# Fitting an antibody Fv to the sheet of IF-1

Translation initiation factor IF-1 from Phytoplasma presents β-strands on which greasy side chains lie among charged ones. A binder must cover the former without stranding the latter, or exposed backbone groups, away from both water and a partner. All structures and effects described here came from computation, and none from experiment.

Target sequence: MDKSNIKDARVVGVFPNATFQLELLDNKKVIFARISGKIKVNNIRILLGDRVQVDSTKRIVYRYIDKNIDKK

Starting Fv: VH: QVQLQQSGPEDVKPGASVKISCKASGYSSTYSTLGLNWVKQSPGKGLEWLAHIFTPDLKYYNPSLKSRATLTVDKSSSTVYLELRSLTSEDSSVYYCARDRYLEPSFPMAYWGQGTTVTVSS VL: DIVMTQTPSSLPVSLGDQASISCRSSQSDTDEWDDTEVEWYLQKPGQSPKLLIYKISNRLSGVPDRFSGSGSGTDFTLKISRVEAEDLGIYYCFQSGYPYRTFGAGTKLELK

Predicted starting complex, target first:
């Protein structure tokens, strides 16, 4: 039961060292986040406008693809 | 070395509109990566945050504006505009633009324009 | 809707004095998702505001180390260990939240 640990977000800023500003979709707050090790190891690129999941330690753990935007 | 240049002073009548500008120079001007704020200062008063634009699709407005304000951007000139409508004497102020700076892990308003004086007089 | 209450509104000093400016927020937000931070700005007469302190206690590059910020919860403080003439002006605290950001009313640091 991890809903407080994972949120959907949209990438609104991209910065050096795999660092991002994210708009949280539930409350429109903007936070600062980094990619998770899993994102890095799988060579997943995060771009402006992408939909992502972020955990409460402020790590991006999942990137949605354009055809499969699914809110959990 | 970021420079923010604001448009010149405006003298207008009550009920009119004004559109003031903030042009960035001296760096890569992808405003969609770093936010830009507008801040109001009435004569002899303190600072009031008015608005913040991250992207053309992500803008925040202080409710004190009562939906009288619109932020727009001209990417080709690296200029952000603030339009204020239905002006009253309460809107007579200096208006500053202020741009966020990435100071990992925060985005404080580190770059400020010189201010634009708007005077609303009958 | 966060209110930032600054005290005092005016702080008369002699050069070389220590100065302390307090800022209290109306809300304490312990939400791990909230990146709201307290910042301090100085506005000298006839000038635009300038950033001094971000994220409660970090000095912007070029700000002298006589400036220090501290605080947690609802209570935040800016201290100046030895006031110099260039430090005179109005100090504002600021909370960097969303969707609305808020300045305190200001504290005028001025000579006795």
């Amino acid at each position: 039961m991890d809903k407080s640990n994972i949120k959907d977000a949209r990438v609104v800023g991209v910065f050096p060292n795999a660092t991002f500003q994210l708009e949280l979709l539930d409350n429109k707050k903007v936070i600062f986040a980094r990619i998770s090790g899993k994102i890095k190891v799988n060579n997943i690129r995060i771009l402006l406008g992408d939909r992502v999941q972020v955990d409460s330690t402020k790590r991006i753990v999942y990137r949605y693809i354009d055809k499969n935007i699914d809110k959990k | 070395q970021v420079q923010l240049q604001q448009s010149g002073p405006e003298d207008v009548k009550p009920g009119a509109s004004v559109k003031i500008s903030c042009k960035a120079s001296g760096y890569s001007s992808t405003y969609s990566t770093l936010g830009l704020n507008w801040v109001k200062q009435s004569p002899g008063k303190g600072l009031e945050w008015l608005a913040h634009i991250f992207t053309p699709d992500l803008k925040y407005y202080n409710p004190s504006l009562k939906s009288r304000a619109t932020l727009t951007v001209d990417k080709s000139s690296s200029t952000v505009y603030l339009e204020l409508r239905s002006l009253t004497s309460e809107d007579s102020s200096v208006y500053y633009c202020a741009r966020d700076r990435y100071l990992e892990p925060s985005f404080p308003m580190a770059y400020w324009g010189q201010g634009t004086t708007v005077t609303v007089s009958s | 809707d966060i209110v930032m209450t600054q005290t005092p509104s005016s702080l008369p000093v002699s050069l070389g004095d220590q100065a302390s400016i307090s800022c209290r927020s109306s809300q304490s937000d312990t939400d791990e998702w909230d990146d709201t931070e307290v910042e301090w700005y100085l506005q000298k007469p006839g000038q635009s505001p300038k950033l001094l302190i971000y994220k409660i206690s970090n000095r912007l590059s070029g700000v002298p180390d006589r400036f220090s910020g501290s605080g947690s919860g609802t209570d935040f403080t800016l201290k100046i260990s030895r006031v110099e003439a260039e430090d005179l002006g109005i100090y504002y605290c600021f909370q960097s939240g969303y969707p609305y950001r808020t300045f305190g009313a200001g504290t005028k640091l001025e000579l006795k």

Residues are numbered sequentially along each chain. Each variant was built on the incumbent, the best design up to that point, and compared with it.

## The heavy-chain loops and their neighbours

The first variant carried heavy-chain S32N in CDR-H1, where serine grazed target Val12 and Leu48. Predicted affinity decreased. No reliable pose emerged, so contacts could not explain the loss.

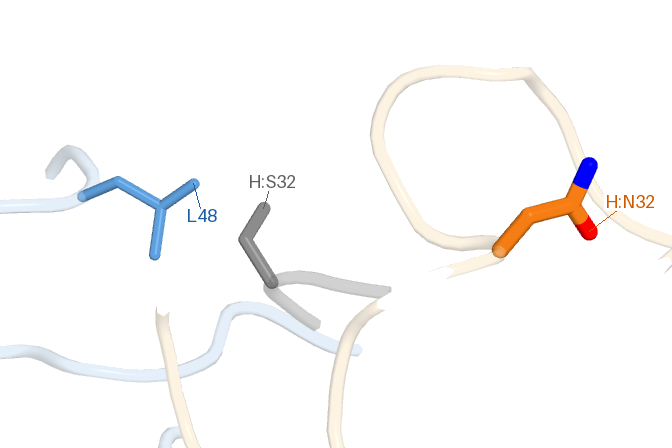
Heavy-chain S32N laid onto the earlier pose near target Leu48, with the old side chain gray, the new one orange and target residues blue. Only one of the repeated predictions is pictured each time, with dashes for its possible hydrogen bonds; a bond that most other predictions lack is treated as absent in the text.

Next came heavy-chain F54N with light-chain E32Y. The CDR-H2 phenylalanine had rested against target Gln21 and Val30, and the CDR-L1 glutamate had hydrogen-bonded through its backbone to target Lys58. The binder was predicted to bind less readily. Its placement was again uncertain; losing aromatic surface may have mattered, but neither substitution was tested alone.

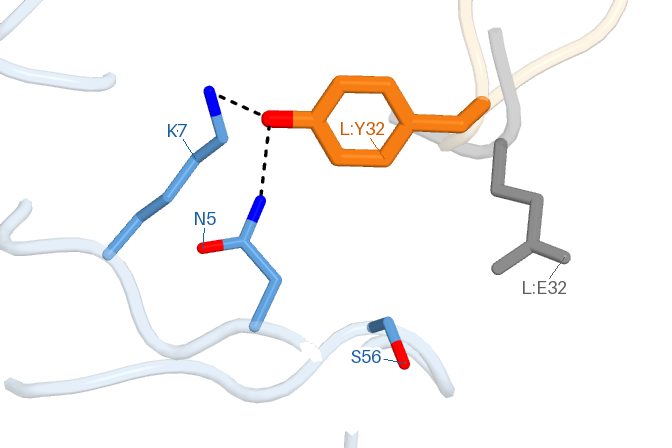
Light-chain E32Y with target Asn5, Lys7 and Ser56.

Heavy-chain P105M replaced a CDR-H3 proline that lay against target Phe32. The modelled hold on the target was far firmer, and this variant became the incumbent. Methionine kept that contact and also reached target Thr19, while light-chain Glu32 gained a hydrogen bond to target Asn5. The longer, flexible side chain probably covered this patch more fully, although removing proline may also have relaxed the loop.

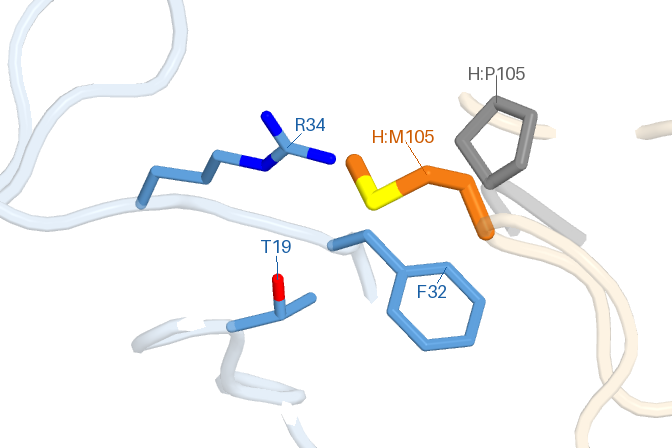
Heavy-chain P105M with target Thr19, Phe32 and Arg34.

Heavy-chain T55Y/L58R/Y60W remodelled CDR-H2. Thr55 had skimmed target Val12 and Leu48, Leu58 had packed against target Val12 and Glu23, and Tyr60 had contacted target Val30 and hydrogen-bonded to the target Lys28 backbone. With these substitutions in place, computed binding was weaker. Tyr55 now pressed against Val12 and Leu48, Arg58 formed a salt bridge with Glu23, and Trp60 leaned on Lys28 without the hydrogen bond. The added bulk and ion pair apparently did not repay what was lost.

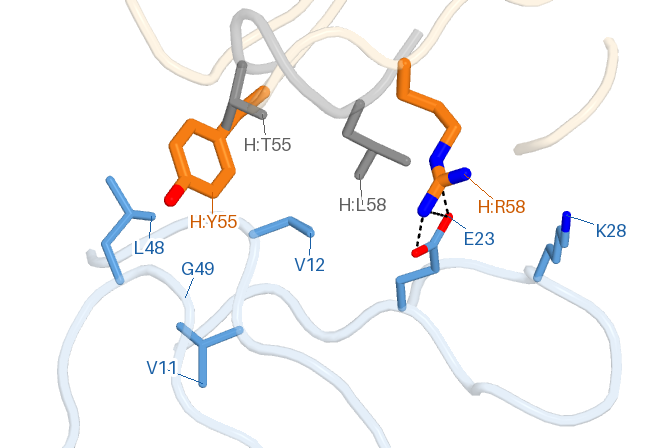
Heavy-chain T55Y/L58R with target Val12, Glu23, Lys28 and Leu48.

## CDR-L3 and the surrounding contacts

Heavy-chain T33N was paired with light-chain P99S. The threonine had sat against target Phe15; the CDR-L3 proline had no persistent contact. Predicted affinity moved upward, and both substitutions were carried forward. Asn33 only brushed target Gly13, Phe15 and Leu48, but Ser99 hydrogen-bonded to target Glu23 and paired its backbone with that of target Lys28, which heavy-chain Tyr60 released. Serine offers a hydroxyl and a backbone NH that proline lacks, a plausible source of the gain, though its share was not isolated.

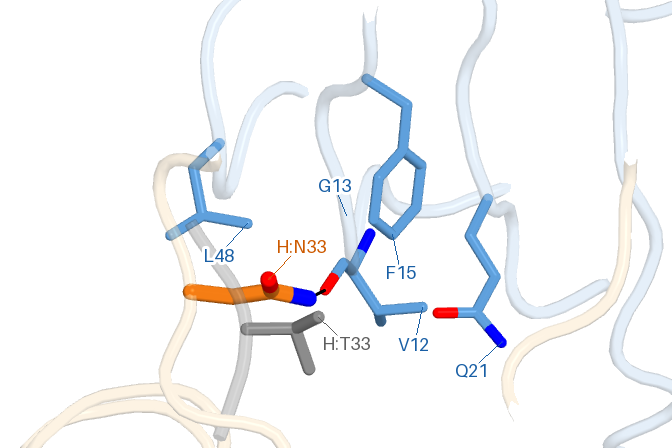
Heavy-chain T33N with target Gly13, Phe15 and Leu48.

Light-chain D35N neutralized a CDR-L1 aspartate that contacted target Ile31, hydrogen-bonded to the target Phe32 backbone and formed a salt bridge with target Lys58. Computed affinity was maintained, and the incumbent stayed. Asparagine kept Ile31 and bonded instead to the target Val30 backbone. Salt bridges to target Lys58 and Lys29 disappeared, but new CDR-H1 hydrogen bonds to target Val14 and Gln21 may have compensated.

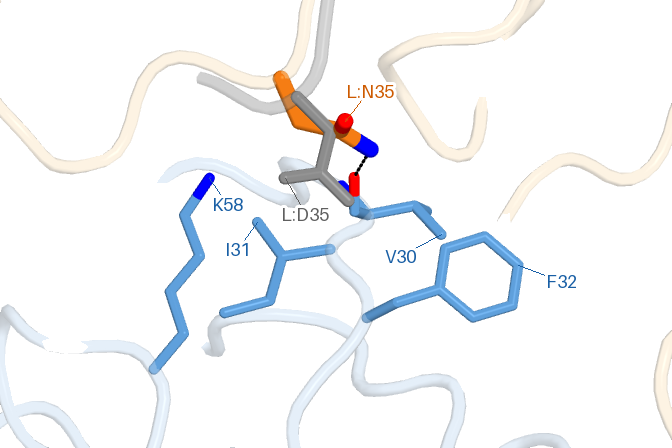
Light-chain D35N with target Val30, Ile31, Phe32 and Lys58.

Heavy-chain T55A was combined with light-chain G97V/S99N. Thr55 now rested on target Leu48, Gly97 paired backbones with target Val30, and Ser99 held target Glu23 and Lys28. The binder was expected to bind far less readily. Ala55 and Val97 had no lasting contacts, and Asn99 merely grazed target Lys28 and Lys29. Branched valine may have disturbed the close approach that backbone pairing requires, but the three changes could not be separated.

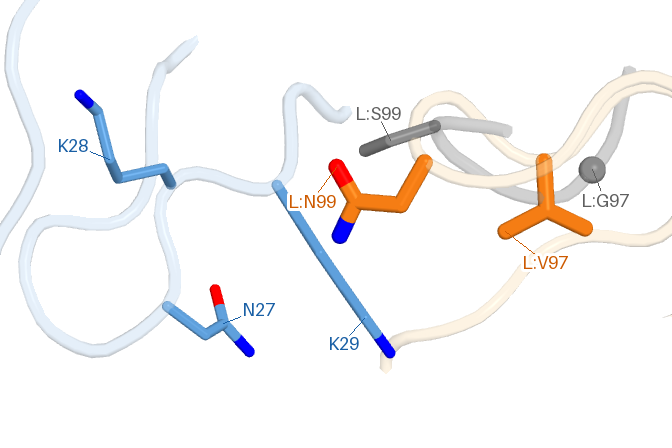
Light-chain G97V/S99N near target Asn27, Lys28 and Lys29, with the old binder laid onto the new pose.

## Around target Phe15 and Glu23

Heavy-chain S32N was tried again, with serine now only skimming target Leu48. The predicted hold was neither firmer nor looser, and the substitution was not kept. Asparagine settled against Leu48 to no evident benefit. The contrast with its earlier result suggested that its effect depended on the rest of the interface.

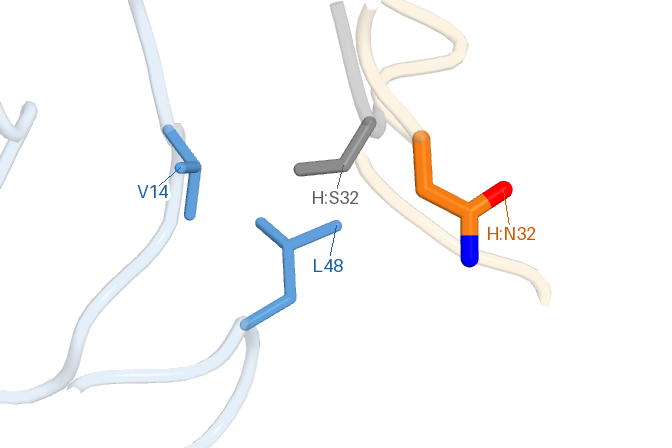
Heavy-chain S32N with target Val14 and Leu48.

Heavy-chain Y102L accompanied light-chain S99L. The CDR-H3 tyrosine had spanned target Phe15, Pro16 and Phe32, while the serine bonded to target Glu23 and Lys28. Modelled binding was far weaker. Leu102 reached only Phe15. Leu99 preserved the backbone pairing and packed against target Glu23 and Val30, but could not hydrogen-bond to the carboxylate. Both the shrunken aromatic contact and the missing hydroxyl could have contributed.

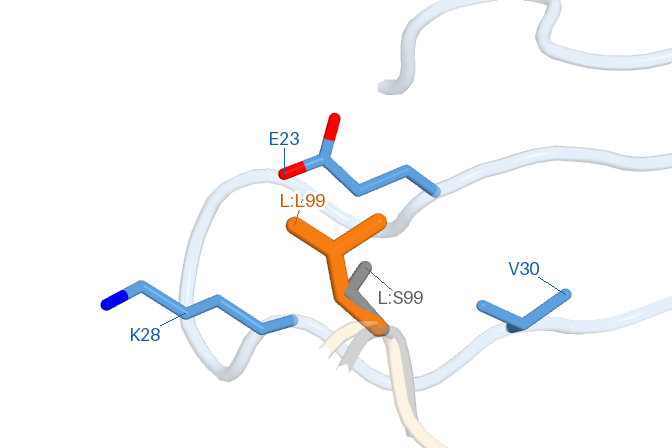
Light-chain S99L with target Glu23, Lys28 and Val30.

Heavy-chain N33Q/Y60N changed an asparagine lightly touching target Gly13, Phe15 and Leu48, and a tyrosine now lying against target Glu23. Predicted affinity moved downward. Gln33 just reached target Val14, and Asn60 only grazed target Arg10 and Glu23. Neither amide appeared to find a good partner.

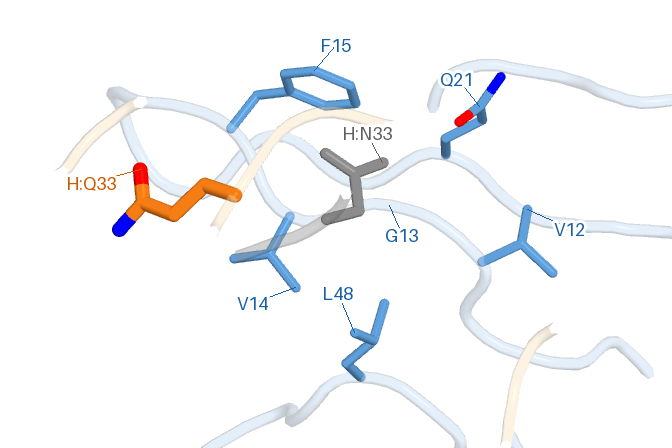
Heavy-chain N33Q with target Gly13, Val14, Phe15 and Leu48.

Heavy-chain Y60N was then made alone, removing the same ring from target Glu23. Computed affinity decreased, so this substitution sufficed for a loss. Asparagine scarcely met Glu23, and new packing elsewhere did not compensate. In this setting, a small polar group seemed a poor replacement for the ring's surface.

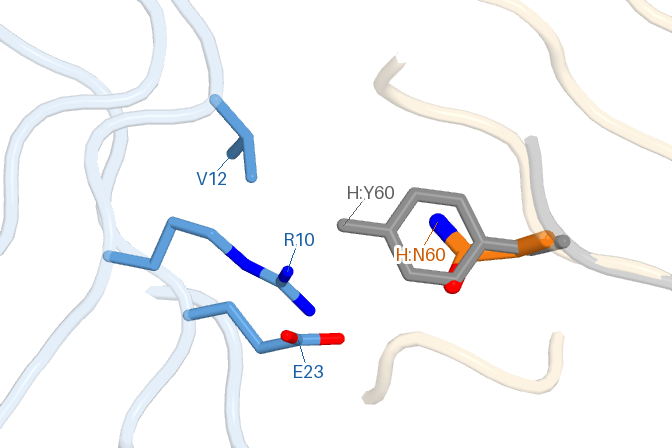
Heavy-chain Y60N with target Arg10, Val12 and Glu23.

Heavy-chain Y60M came with light-chain D34S/G97A. Tyr60 had covered target Glu23; Asp34 had packed and formed a salt bridge with target Lys29, its backbone bonding to target Lys58; and Gly97 had paired with target Val30. The binder was predicted to bind far less readily. Met60 only brushed target Arg10 and Glu23, and Ser34 offered just a hydrogen bond to Lys29. Ala97 retained its backbone bond, making the diminished contacts at the other two positions the likelier causes.

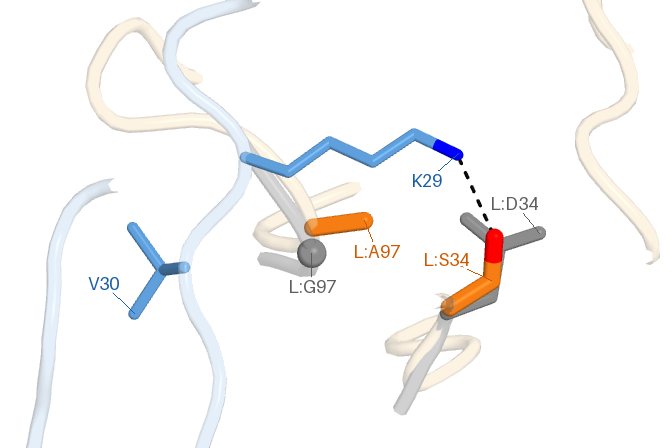
Light-chain D34S/G97A with target Lys29 and Val30.

Heavy-chain L58K/Y60I was joined by light-chain E37Q. Leu58 had lain against target Val12 and Leu48, Tyr60 against target Glu23, and Glu37 had skimmed target Phe32. The modelled hold was firmer, and this variant became the incumbent. Lys58 formed a salt bridge with Glu23 despite the like charge of target Lys28 nearby, while Ile60 and Gln37 made only glancing contacts. CDR-L1 also shifted, gaining contact with target Ile6 and losing its salt bridge to target Lys58. The new ion pair may have made the tyrosine dispensable, but arginine had formed the same bridge in a poorer variant, so charge alone was no guarantee.

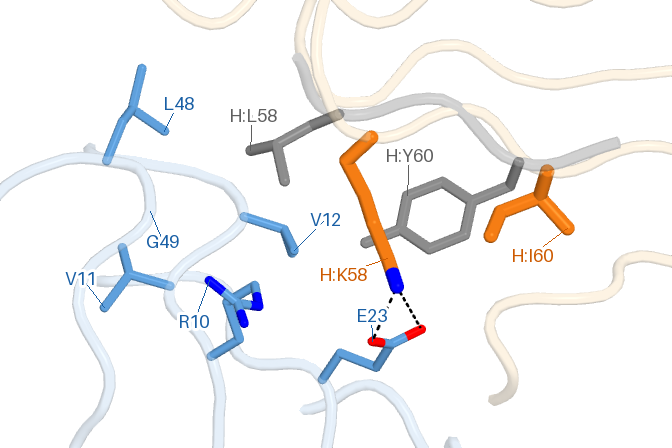
Heavy-chain L58K/Y60I with target Arg10, Val12, Glu23 and Leu48.

## The aromatic residues and backbone partners

Heavy-chain Y31F removed the hydroxyl from a CDR-H1 tyrosine resting on target Phe15 and Pro16. Predicted binding was about the same, and tyrosine was retained. Phenylalanine made no persistent contact, suggesting that this packing contributed little.

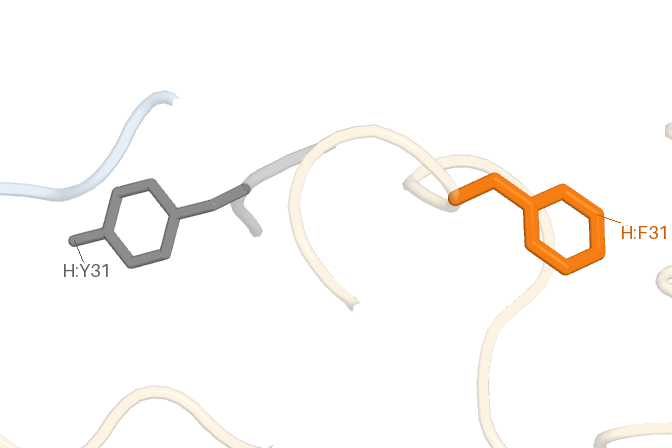
Heavy-chain Y31F, with the old binder laid onto the new pose and no target residue near enough to draw.

Heavy-chain F54S/Y102F altered the rings lying against target Val12 and against target Phe15, Pro16 and Phe32, respectively. Computed affinity moved downward. Phe102 preserved the tyrosine's contacts and added target Thr19, whereas Ser54 hardly reached Val12. Lost hydrophobic cover at position 54 was the likelier cause, though it was not tested alone.

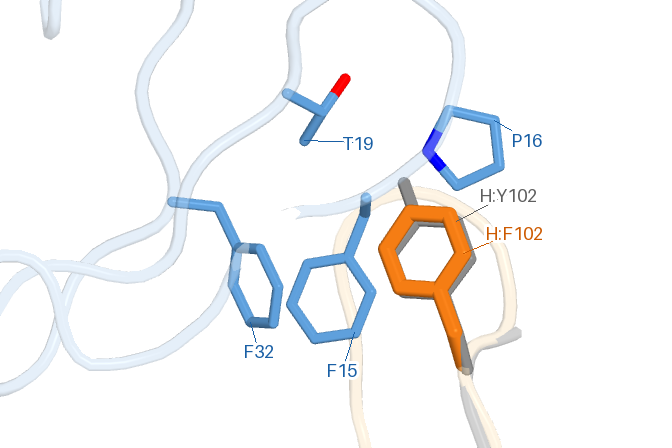
Heavy-chain Y102F with target Phe15, Pro16, Thr19 and Phe32.

Heavy-chain N33L was combined with light-chain D35L/Y98E. Asn33 now lay along target Gly13, Val14 and Phe15, hydrogen-bonding to the Val14 backbone. Asp35 contacted target Ile31 and bonded to the target Phe32 backbone, and Tyr98 leaned on target Lys29. Predicted affinity decreased sharply, and no trustworthy pose remained. Leucine side chains cannot hydrogen-bond to an exposed backbone, which offered a possible but unconfirmed explanation.

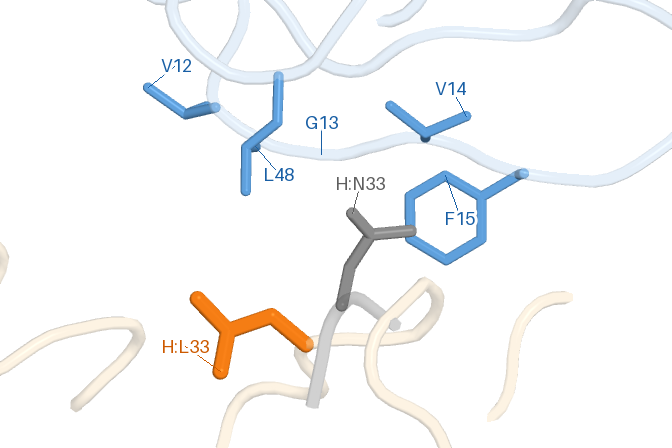
Heavy-chain N33L with target Gly13, Val14 and Phe15.

## The assembled interface

The best design carried heavy-chain T33N/L58K/Y60I/P105M and light-chain E37Q/P99S. Its interface was modelled with confidence, and its predicted binding was far better than that of the starting Fv.

Final Fv: VH: QVQLQQSGPEDVKPGASVKISCKASGYSSTYSNLGLNWVKQSPGKGLEWLAHIFTPDKKIYNPSLKSRATLTVDKSSSTVYLELRSLTSEDSSVYYCARDRYLEMSFPMAYWGQGTTVTVSS VL: DIVMTQTPSSLPVSLGDQASISCRSSQSDTDEWDDTQVEWYLQKPGQSPKLLIYKISNRLSGVPDRFSGSGSGTDFTLKISRVEAEDLGIYYCFQSGYSYRTFGAGTKLELK

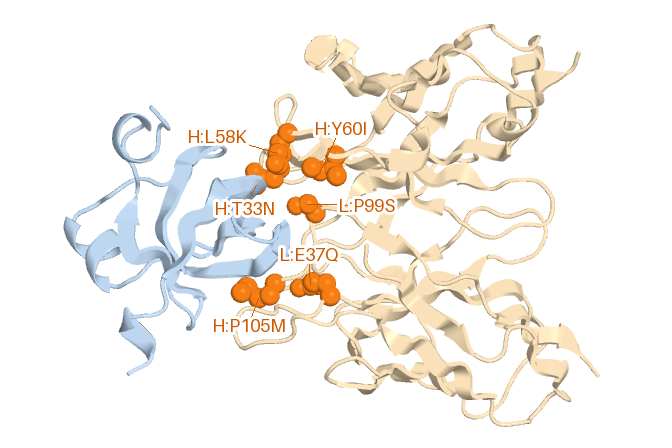
The final complex, with the target pale blue, the binder pale orange and side chains differing from the start as orange spheres.

The predictions favored broad nonpolar cover over target Phe15, Pro16, Thr19 and Phe32, supplied by an aromatic ring at heavy-chain 102 and methionine at 105. Heavy-chain Phe54 covered target Val12, and light-chain Trp33, never varied, spread across the patch around target Ile6, Leu24 and Val54.

Along the exposed strands, they favored compact hydrogen-bonding residues: light-chain Gly97 and Ser99 opposite target Val30 and Lys28, aspartate or asparagine at light-chain 35, and asparagine at heavy-chain 33. Target Glu23 was best served by light-chain Ser99 with heavy-chain Lys58, and target Lys29 by light-chain Asp29, Asp31 and Asp34.

The predictions argued against small polar replacements for heavy-chain Phe54, against shrinking heavy-chain Tyr60 without another partner for target Glu23, and against bulky aliphatic groups at the hydrogen-bonding positions. Most of this evidence came from combined substitutions, so it supported the overall arrangement more firmly than any single choice.